# Mutating a nanobody against a Chloroflexia DinB family protein

The target is a DinB family protein from Chloroflexia.

Target sequence: MLRRSQCSPATSGSPHPQRRRKPMTQSEIAPVLDLLAAFPAVLRDLTRPLDDTTLRFKPEGEWSVIENVGHLIDIEGIWTGRFQQMLAAEQPTLQRFDVDELVRQRSYQQKQLSGLLGTFSEAREQTIEFLRGLKPLHLERTGVHPTYGIITLSQAIGIMSKHDYLHHDQIEKTVAQAKEK

Starting nanobody, numbered sequentially along the chain: QVQLVESGGGLVQAGGSLRLSCAASERTFSNYPMGWFRQAPGKEREFVAAIYGNNGITDYADSVKGRFTISRDNNKNTISLQMNSLKPEDTAVYYCAAKVIYLDDSEITREYHWGQGTQVTVSS

Computed backbone of the complex, before any changes:
Amino acid sequence: MLRRSQCSPATSGSPHPQRRRKPMTQSEIAPVLDLLAAFPAVLRDLTRPLDDTTLRFKPEGEWSVIENVGHLIDIEGIWTGRFQQMLAAEQPTLQRFDVDELVRQRSYQQKQLSGLLGTFSEAREQTIEFLRGLKPLHLERTGVHPTYGIITLSQAIGIMSKHDYLHHDQIEKTVAQAKEK
Amino acid sequence: QVQLVESGGGLVQAGGSLRLSCAASERTFSNYPMGWFRQAPGKEREFVAAIYGNNGITDYADSVKGRFTISRDNNKNTISLQMNSLKPEDTAVYYCAAKVIYLDDSEITREYHWGQGTQVTVSS
């Protein structure tokens, strides 16, 4: 069953360039880095007011709010690993991950929101510190993404930002569904 | 410049377990791949396990897959290697390694930095 909250790269049939795109400069990625840096506070404000029933409400075939938060932690670790791979080797293959299996293994439904938000915020802070130090040479490093094909490190930063707000929207929908019950 | 210190080695019977730890002297270890290599007497140093990022991506030699688990604690600047179901052929000096990436405007330089090693001996 395909999950609408799945963090896999876009599944649309939209044309995507087959060849490598030009890397972005630091000034071109700075607004995206600002969005990434701000997102932990956005996520906290979205989820902190929710009661435990809403946090753990699990729509059929979907993740709960707290599972979405846990998934964001999983993806942060995956992307930081991928950045290191892109810097360490020439155009590495970026492994596809079974994100549903990760969420199951980590048992996020049984964890506390405050701990997960703290873990995510700390990880994102470290990620931003690392990314802000990168130069154009580093931002043009490539990897082979399982869905998008060849991407640059700068393009990966954009993918992370879109992914944040995909899950923001999914959480809002899940909260609305929980309140309808 | 970067100092890596291993601990946790020792003598263990076949089928037993050991946990190796590696402490790094600098916080920047969260920014590069780290791992474990081993060298048995008379043999070349061989790859055992690597970890990339905040415990996001791991890699293992086929000979240890399923028995060894690498983990990383960036707050403590450490990596660990949990070694289960040990066999006599796991006997070796185990080295912690960092693939240090120097981020320069004009080039990317990559160097392995090594710890001193810790002996693991598995008796039959």
């Amino acid at each position: 069953m395909l999950r609408r909250s799945q963090c896999s790269p876009a599944t649309s049939g939209s044309p995507h360039p087959q060849r490598r795109r030009k890397p972005m400069t630091q000034s071109e990625i700075a607004p995206v880095l600002d969005l990434l840096a701000a997102f932990p506070a956005v996520l906290r404000d979205l989820t902190r007011p929710l009661d435990d029933t809403t946090l753990r409400f699990k729509p059929e075939g979907e993740w709960s709010v707290i599972e979405n938060v846990g998934h964001l932690i999983d993806i942060e670790g995956i992307w930081t690993g991928r950045f290191q791979q892109m810097l360490a080797a020439e155009q590495p293959t970026l492994q596809r991950f079974d994100v549903d299996e990760l969420v199951r293994q980590r048992s996020y439904q049984q964890k506390q929101l405050s701990g997960l938000l703290g873990t995510f915020s700390e990880a994102r802070e470290q990620t931003i510190e690392f990314l802000r130090g990168l130069k154009p040479l580093h931002l043009e490093r490539t990897g082979v993404h399982p869905t998008y094909g060849i991407i640059t490190l700068s393009q990966a930063i954009g993918i992370m930002s879109k992914h944040d707000y995909l899950h923001h929207d999914q959480i809002e929908k899940t909260v609305a569904q929980a309140k309808e019950k | 410049q970067v100092q890596l210190v291993e601990s946790g080695g020792g003598l263990v019977q076949a089928g037993g377990s050991l946990r190796l730890s590696c402490a790094a002297s600098e916080r920047t270890f969260s920014n590069y791949p780290m791992g474990w290599f081993r060298q048995a007497p008379g043999k070349e140093r061989e790859f055992v396990a690597a970890i990339y990022g905040n415990n996001g991506i791991t890699d293992y030699a086929d000979s240890v897959k399923g028995r060894f688990t690498i983990s990383r604690d960036n707050n403590k600047n450490t990596i660990s290697l949990q070694m289960n179901s040990l066999k006599p052929e796991d006997t070796a000096v185990y080295y912690c390694a960092a693939k240090v990436i120097y981020l320069d405007d004009s080039e990317i330089t990559r160097e392995y930095h090594w710890g001193q090693g810790t002996q693991v001996t598995v008796s039959s």

All structures and binding effects here are model predictions, so experiments might show something different.

## Trial 1: Y32T

Y32, in the nanobody's CDR1, only grazes the target's Q84. This trial replaces its aromatic ring with a small, branched threonine.

The predicted call on Y32T is reduced binding, and the starting design remains the incumbent, our best design so far. The model cannot place the variant on the target with confidence. Such a light contact does not explain the loss, though threonine may affect the shape of the loop.

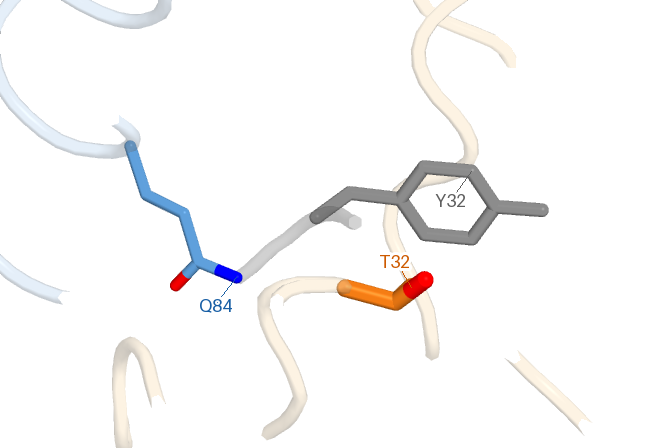
Y32T near the target's Q84, with the old side chain in gray, the new one in orange and target residues in blue. Only one of the repeated predictions is pictured each time, with dashes for its possible hydrogen bonds; the text counts only contacts that most of the models share.

## Trial 2: N54S

N54, in CDR2, forms a backbone hydrogen bond to the target's T80 and also hydrogen-bonds to Q126. Serine is polar too, but shorter.

For N54S, the model expects binding to fall, so N54 stays. No reliable docked structure emerges. Serine may lack the reach to engage the target as asparagine does.

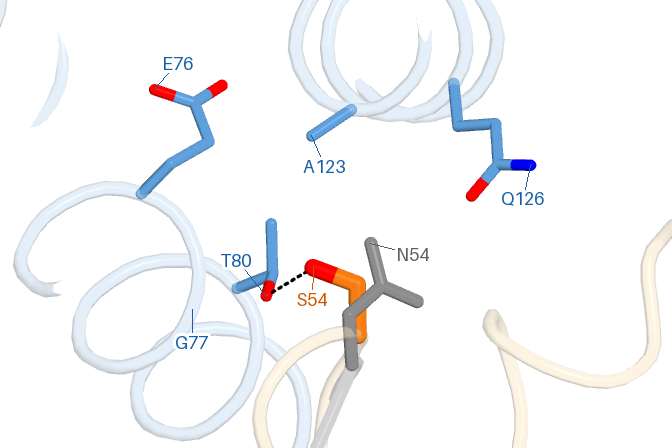
N54S with the target's E76, G77, T80, A123 and Q126.

## Trial 3: P33S, G53Q and I101Y

P33 in CDR1 rests against the target's Q84, and G53 in CDR2 hydrogen-bonds to that same residue through its backbone. I101 in CDR3 sits against the target's L87 and A88.

For this variant, predicted affinity drops far below the incumbent's, and all three mutations are discarded. Its placement is uncertain. Losing a rigid proline, giving glycine a side chain or enlarging isoleucine could each disturb the fit, and the trial cannot separate them.

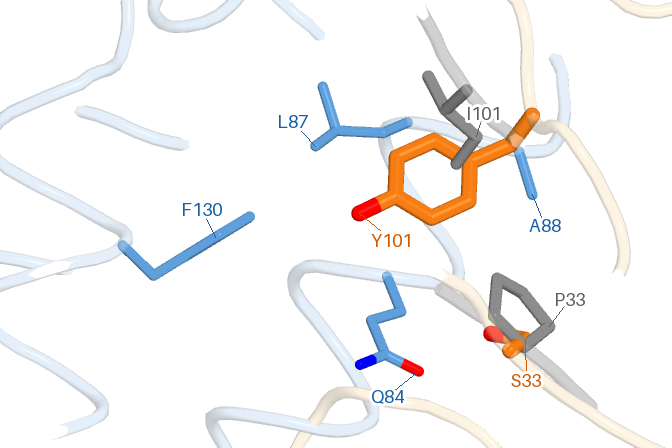
I101Y and P33S laid onto the earlier design's pose, with the target's Q84, L87, A88 and F130.

## Trial 4: G56I

G56, in CDR2, has no side chain and only brushes the target's G77, I78 and F97. Isoleucine adds a branched hydrocarbon here.

The prediction for G56I is enhanced binding, making it the new incumbent. I56 nestles against the target's helical residues D74, G77, I78 and R106, as well as F97 in a loop. Elsewhere, the nanobody's Y52 gains contact with Q84, while N54 loses its backbone bond to T80. Filling an empty, partly hydrophobic space probably outweighs that loss.

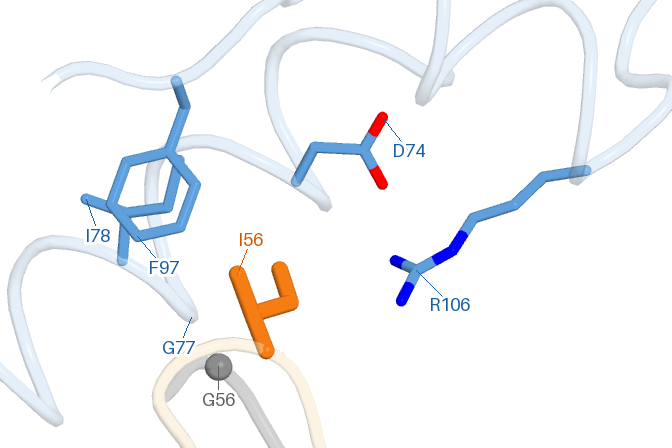
G56I among the target's D74, G77, I78, F97 and R106.

## Trial 5: Y52R

Y52, in CDR2, lies against G81, Q84 and Q85 on a target helix. Arginine trades its ring for a flexible, positively charged chain.

For Y52R, the model expects binding to fall sharply, and the incumbent stands. The variant has no convincing bound arrangement. A glycine leaves a helix surface open to a flat ring, and arginine is probably a poor substitute for that shape.

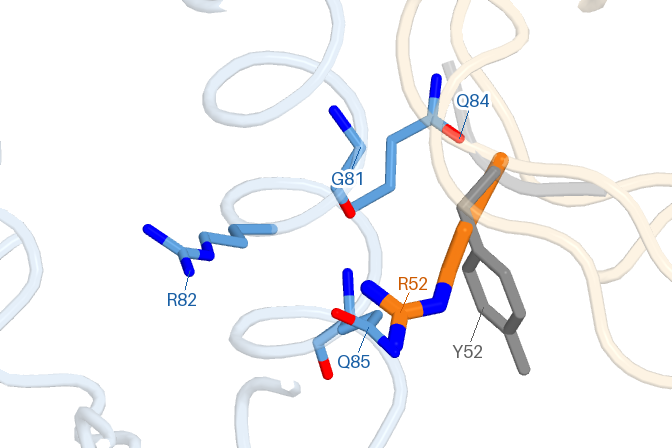
Y52R laid onto the earlier design's pose, with the target's G81, R82, Q84 and Q85.

## Trial 6: Y52S

Serine at the same position keeps a hydroxyl but removes the ring that covers the target's G81, Q84 and Q85.

The Y52S variant's predicted affinity is far lower than the incumbent's, so tyrosine stays. Again the model cannot settle on a complex. Since serine is uncharged, loss of the ring is an explanation that fits both substitutions.

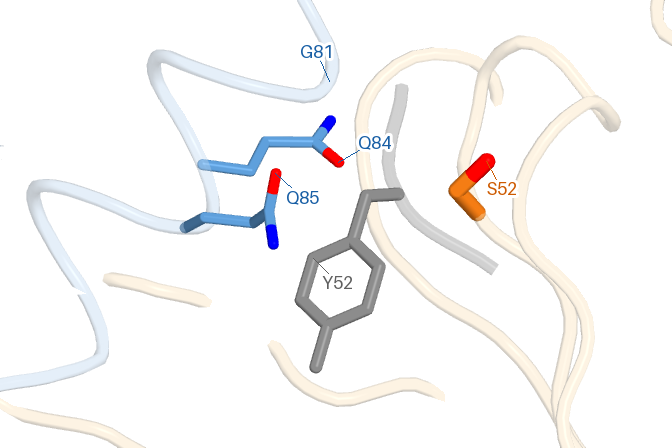
Y52S beside the target's G81, Q84 and Q85.

## Trial 7: I56L

The nanobody's I56 contacts the target's D74, G77, I78, F97 and R106. Leucine is the same size but branches farther from the backbone.

The predicted call on I56L is essentially unchanged binding, and the incumbent keeps I56. L56 holds on to just I78 and F97, and the nanobody's K99 stops resting against A88. This suggests that the hydrophobic contact with I78 and F97 supplies much of the benefit at position 56.

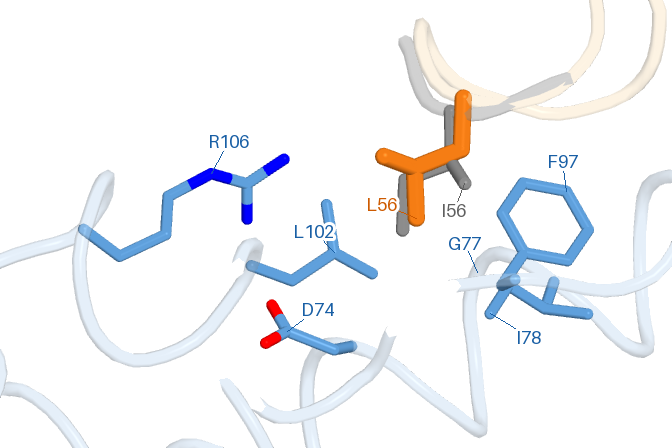
I56L with the target's D74, G77, I78, F97, L102 and R106.

## Trial 8: D105F

D105, in CDR3, sits at the fringe of the target's K135 and L137. Phenylalanine replaces its negative charge with a large nonpolar ring.

For D105F, the model expects a steep fall in binding, and the mutation is dropped. It finds no dependable docking. The faint original contacts do not account for this, although aspartate may support the loop's shape or complement the positive charge of K135.

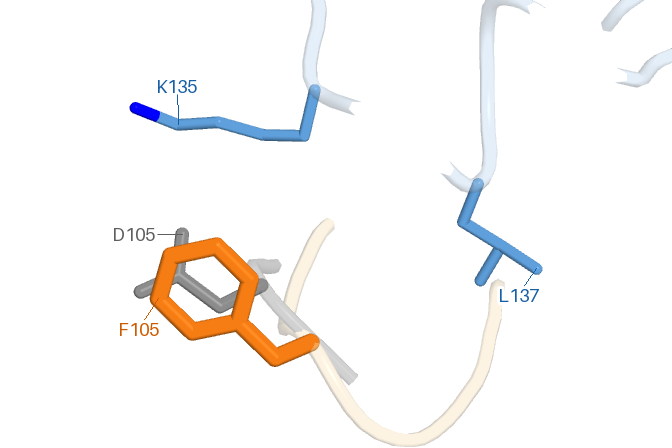
D105F near the target's K135 and L137.

## Trial 9: I57V

I57, in CDR2, touches the target's I78, G81, R82, Q85 and F97. Valine has the same branching with one carbon fewer.

For the I57V variant, predicted affinity rises, and it takes over as the incumbent. V57 keeps I78, G81 and F97 but gives up R82 and Q85, while the nanobody's L103 gains contact with the target's L87. The smaller side chain may let the whole nanobody seat more comfortably.

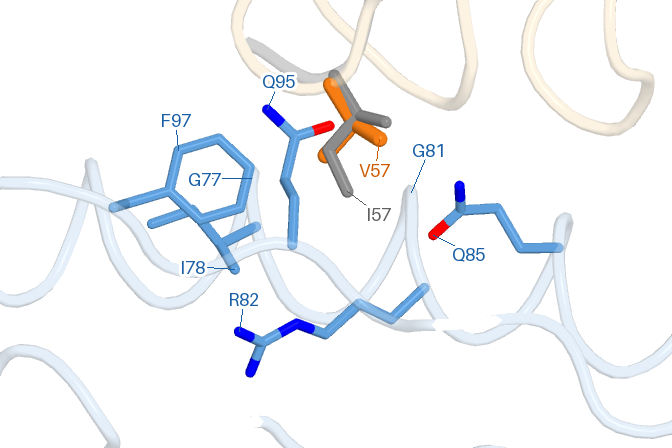
I57V with the target's G77, I78, G81, R82, Q85, Q95 and F97.

## Trial 10: I56F, S106D and R110K

I56 occupies the patch around the target's I78 and F97. In CDR3, S106 skims the target's L137. R110 rests on A88 and hydrogen-bonds to the backbone of L87 and A88, despite lying near the target's similarly charged R141.

This combination is predicted to reduce binding greatly, and none of it is kept. F56 exchanges F97 for L102, and D106 still only skims L137. K110 stays against A88 and near R141 but loses the backbone bonds. The nanobody's D104 also loses its bond to H138, and I108 its contact with L137. A loosened CDR3 is a plausible cause, but no single mutation can be blamed.

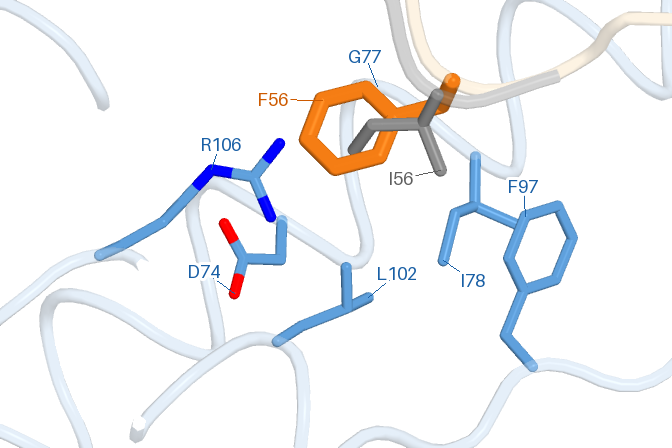
I56F among the target's D74, G77, I78, F97, L102 and R106.

## Trial 11: Y32L, P33L and Y52D

These nanobody positions converge on the target's Q84. Y32 grazes it, P33 presses against it, and Y52 covers it along with G81 and Q85.

For this trio, the model expects binding to fall a long way, leaving the incumbent in place. The bound geometry is unresolved. Losing the Y52 ring could be enough, judging by the earlier substitutions, but the leucines may contribute.

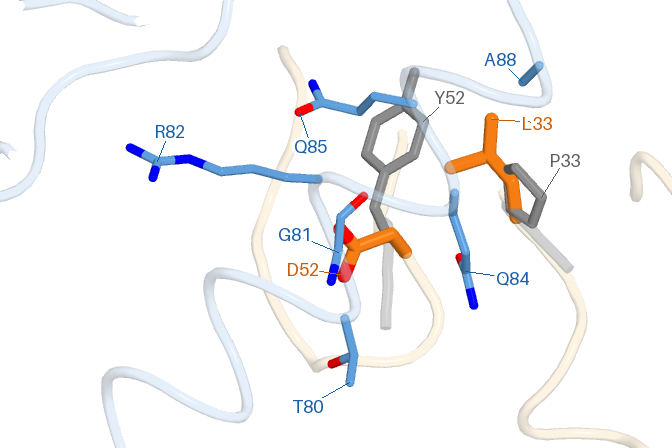
Y52D and P33L laid onto the earlier design's pose, with the target's T80, G81, R82, Q84, Q85 and A88.

## Trial 12: P33K

Here the nanobody's P33, which sits against the target's Q84, changes alone to a long, charged lysine.

The P33K variant's predicted affinity is far below the incumbent's, so proline stays. The model offers no trustworthy complex. Proline probably provides both a compact contact and a constrained CDR1 backbone, neither of which lysine would preserve.

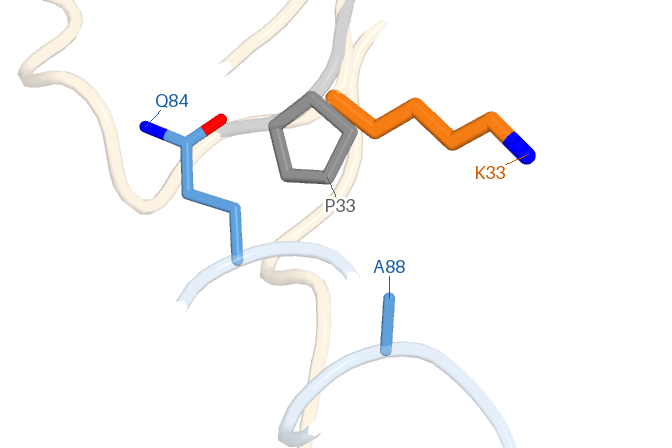
P33K laid onto the earlier design's pose, with the target's Q84 and A88.

## Trial 13: K99L, D104T and S106T

All three mutations are in CDR3. K99 lies against the target's A88 and hydrogen-bonds to its backbone, D104 makes a backbone hydrogen bond to the target's H138, and S106 lightly brushes L137.

The predicted call is enhanced binding, and all three enter the incumbent. L99 keeps the A88 contact without the hydrogen bond, T104 preserves the backbone bond to H138, and T106 remains marginal. Leucine may suit the nonpolar alanine better than lysine does, but the contacts change little and the gain belongs to the set.

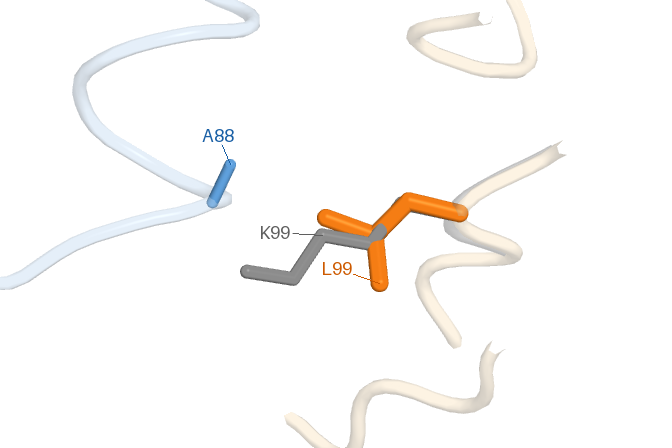
K99L beside the target's A88.

## Trial 14: Y52T

The nanobody's Y52 still spans the target's G81, Q84 and Q85. Threonine offers a hydroxyl and a methyl group in place of the ring.

For Y52T, the model expects binding to fall heavily, and the incumbent is retained. It cannot dock the variant with any certainty. Like serine, threonine is probably too small to cover this stretch of helix.

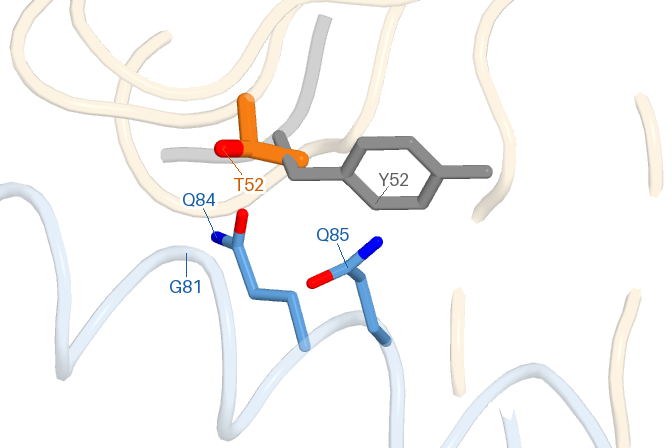
Y52T with the target's G81, Q84 and Q85.

## Trial 15: Y32N

Y32 in CDR1, at the edge of the target's Q84, becomes a smaller, polar asparagine.

For the Y32N variant, predicted affinity stays about level, and the incumbent keeps Y32. N32 grazes Q84 much as tyrosine does, so the ring seems dispensable here. The earlier loss with threonine might reflect its branching next to the backbone, or the different design it was tried in.

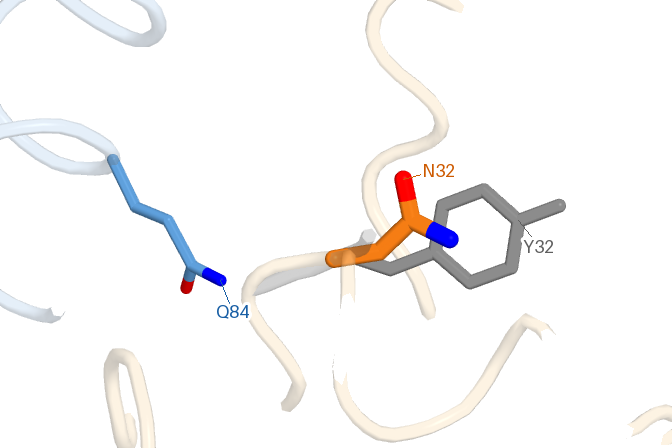
Y32N near the target's Q84.

## Trial 16: V57I

In the current incumbent, V57 touches the target's I78, G81, Q85 and F97. This mutation restores the starting isoleucine.

The prediction for V57I is reduced binding, so valine stays. I57 keeps those contacts and reaches R82 again. Both directions of the swap favor valine, which suggests that the extra carbon crowds the site. Touching more of the target is not always an advantage.

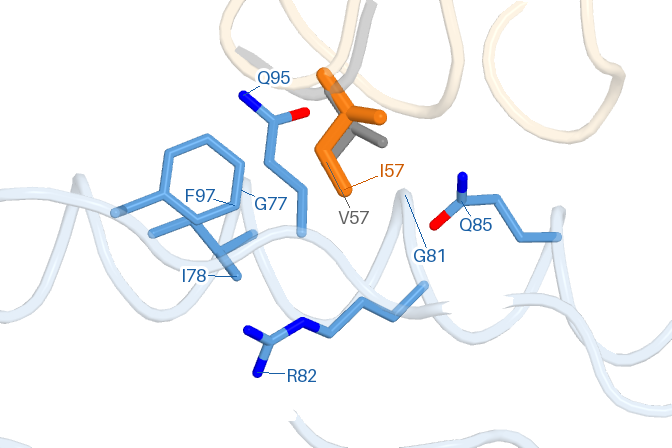
V57I with the target's G77, I78, G81, R82, Q85, Q95 and F97.

## Trial 17: Y32H, P33K and Y52T

This trial changes the nanobody's light Y32 contact with the target's Q84, the closer P33 contact, and the Y52 ring over G81, Q84 and Q85.

For this combination, the model expects binding to drop severely, and the incumbent stands. No credible bound structure appears. P33K and Y52T each cause a large predicted loss alone, so little can be learned about histidine at position 32.

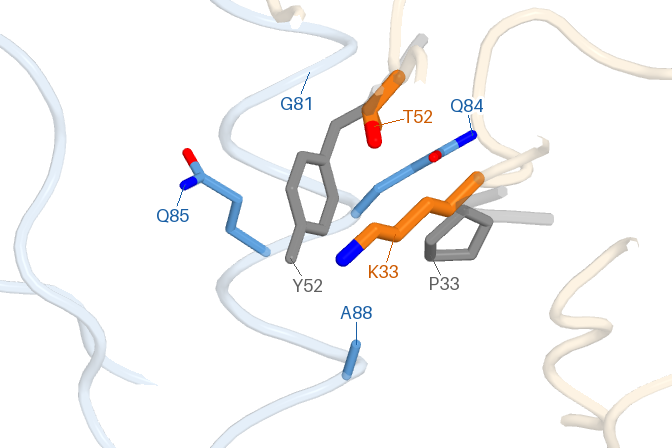
Y52T and P33K with the target's G81, Q84, Q85 and A88.

## The final design

The best design comes from trial 13 and carries G56I, I57V, K99L, D104T and S106T. Its predicted binding is far better than the starting nanobody's, and its interface is modelled with confidence.

Final sequence: QVQLVESGGGLVQAGGSLRLSCAASERTFSNYPMGWFRQAPGKEREFVAAIYGNNIVTDYADSVKGRFTISRDNNKNTISLQMNSLKPEDTAVYYCAALVIYLTDTEITREYHWGQGTQVTVSS

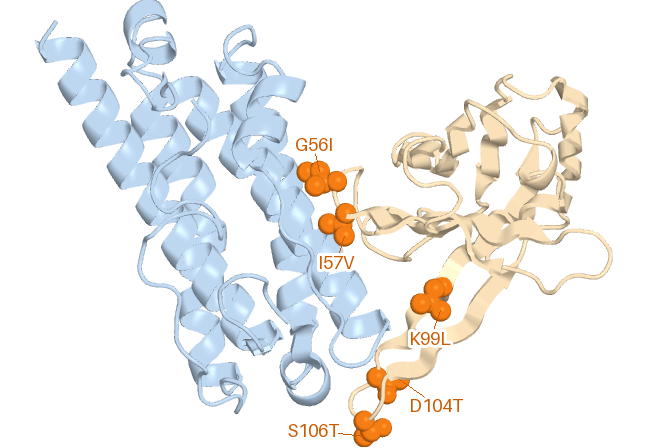
The whole final complex, with the target in pale blue, the nanobody in pale orange and side chains that differ from the start as orange spheres.

## What this target wants from a binder

The predictions favor close cover of the target helix bearing G81, Q84 and Q85. On the nanobody, that means tyrosine at 52 and proline at 33, with S30 and G53 making backbone hydrogen bonds to Q84. Beside the target's I78 and F97, they favor a medium aliphatic side chain at 56, either isoleucine or leucine, and the smaller valine at 57.

In CDR3, the favored design sets L99, I101, L103 and I108 against the target's L87, A88, L137 and H138. T104 bonds to H138 through its backbone, and R110 bonds to the backbone of L87 and A88. None of these residues is tested alone, so their individual importance is less certain.

The predictions argue against small polar or charged replacements for Y52, lysine at 33, threonine at 32, serine at 54, isoleucine at 57 and phenylalanine at 105. As positions 32 and 105 show, even a residue that hardly meets the target may not be free to change.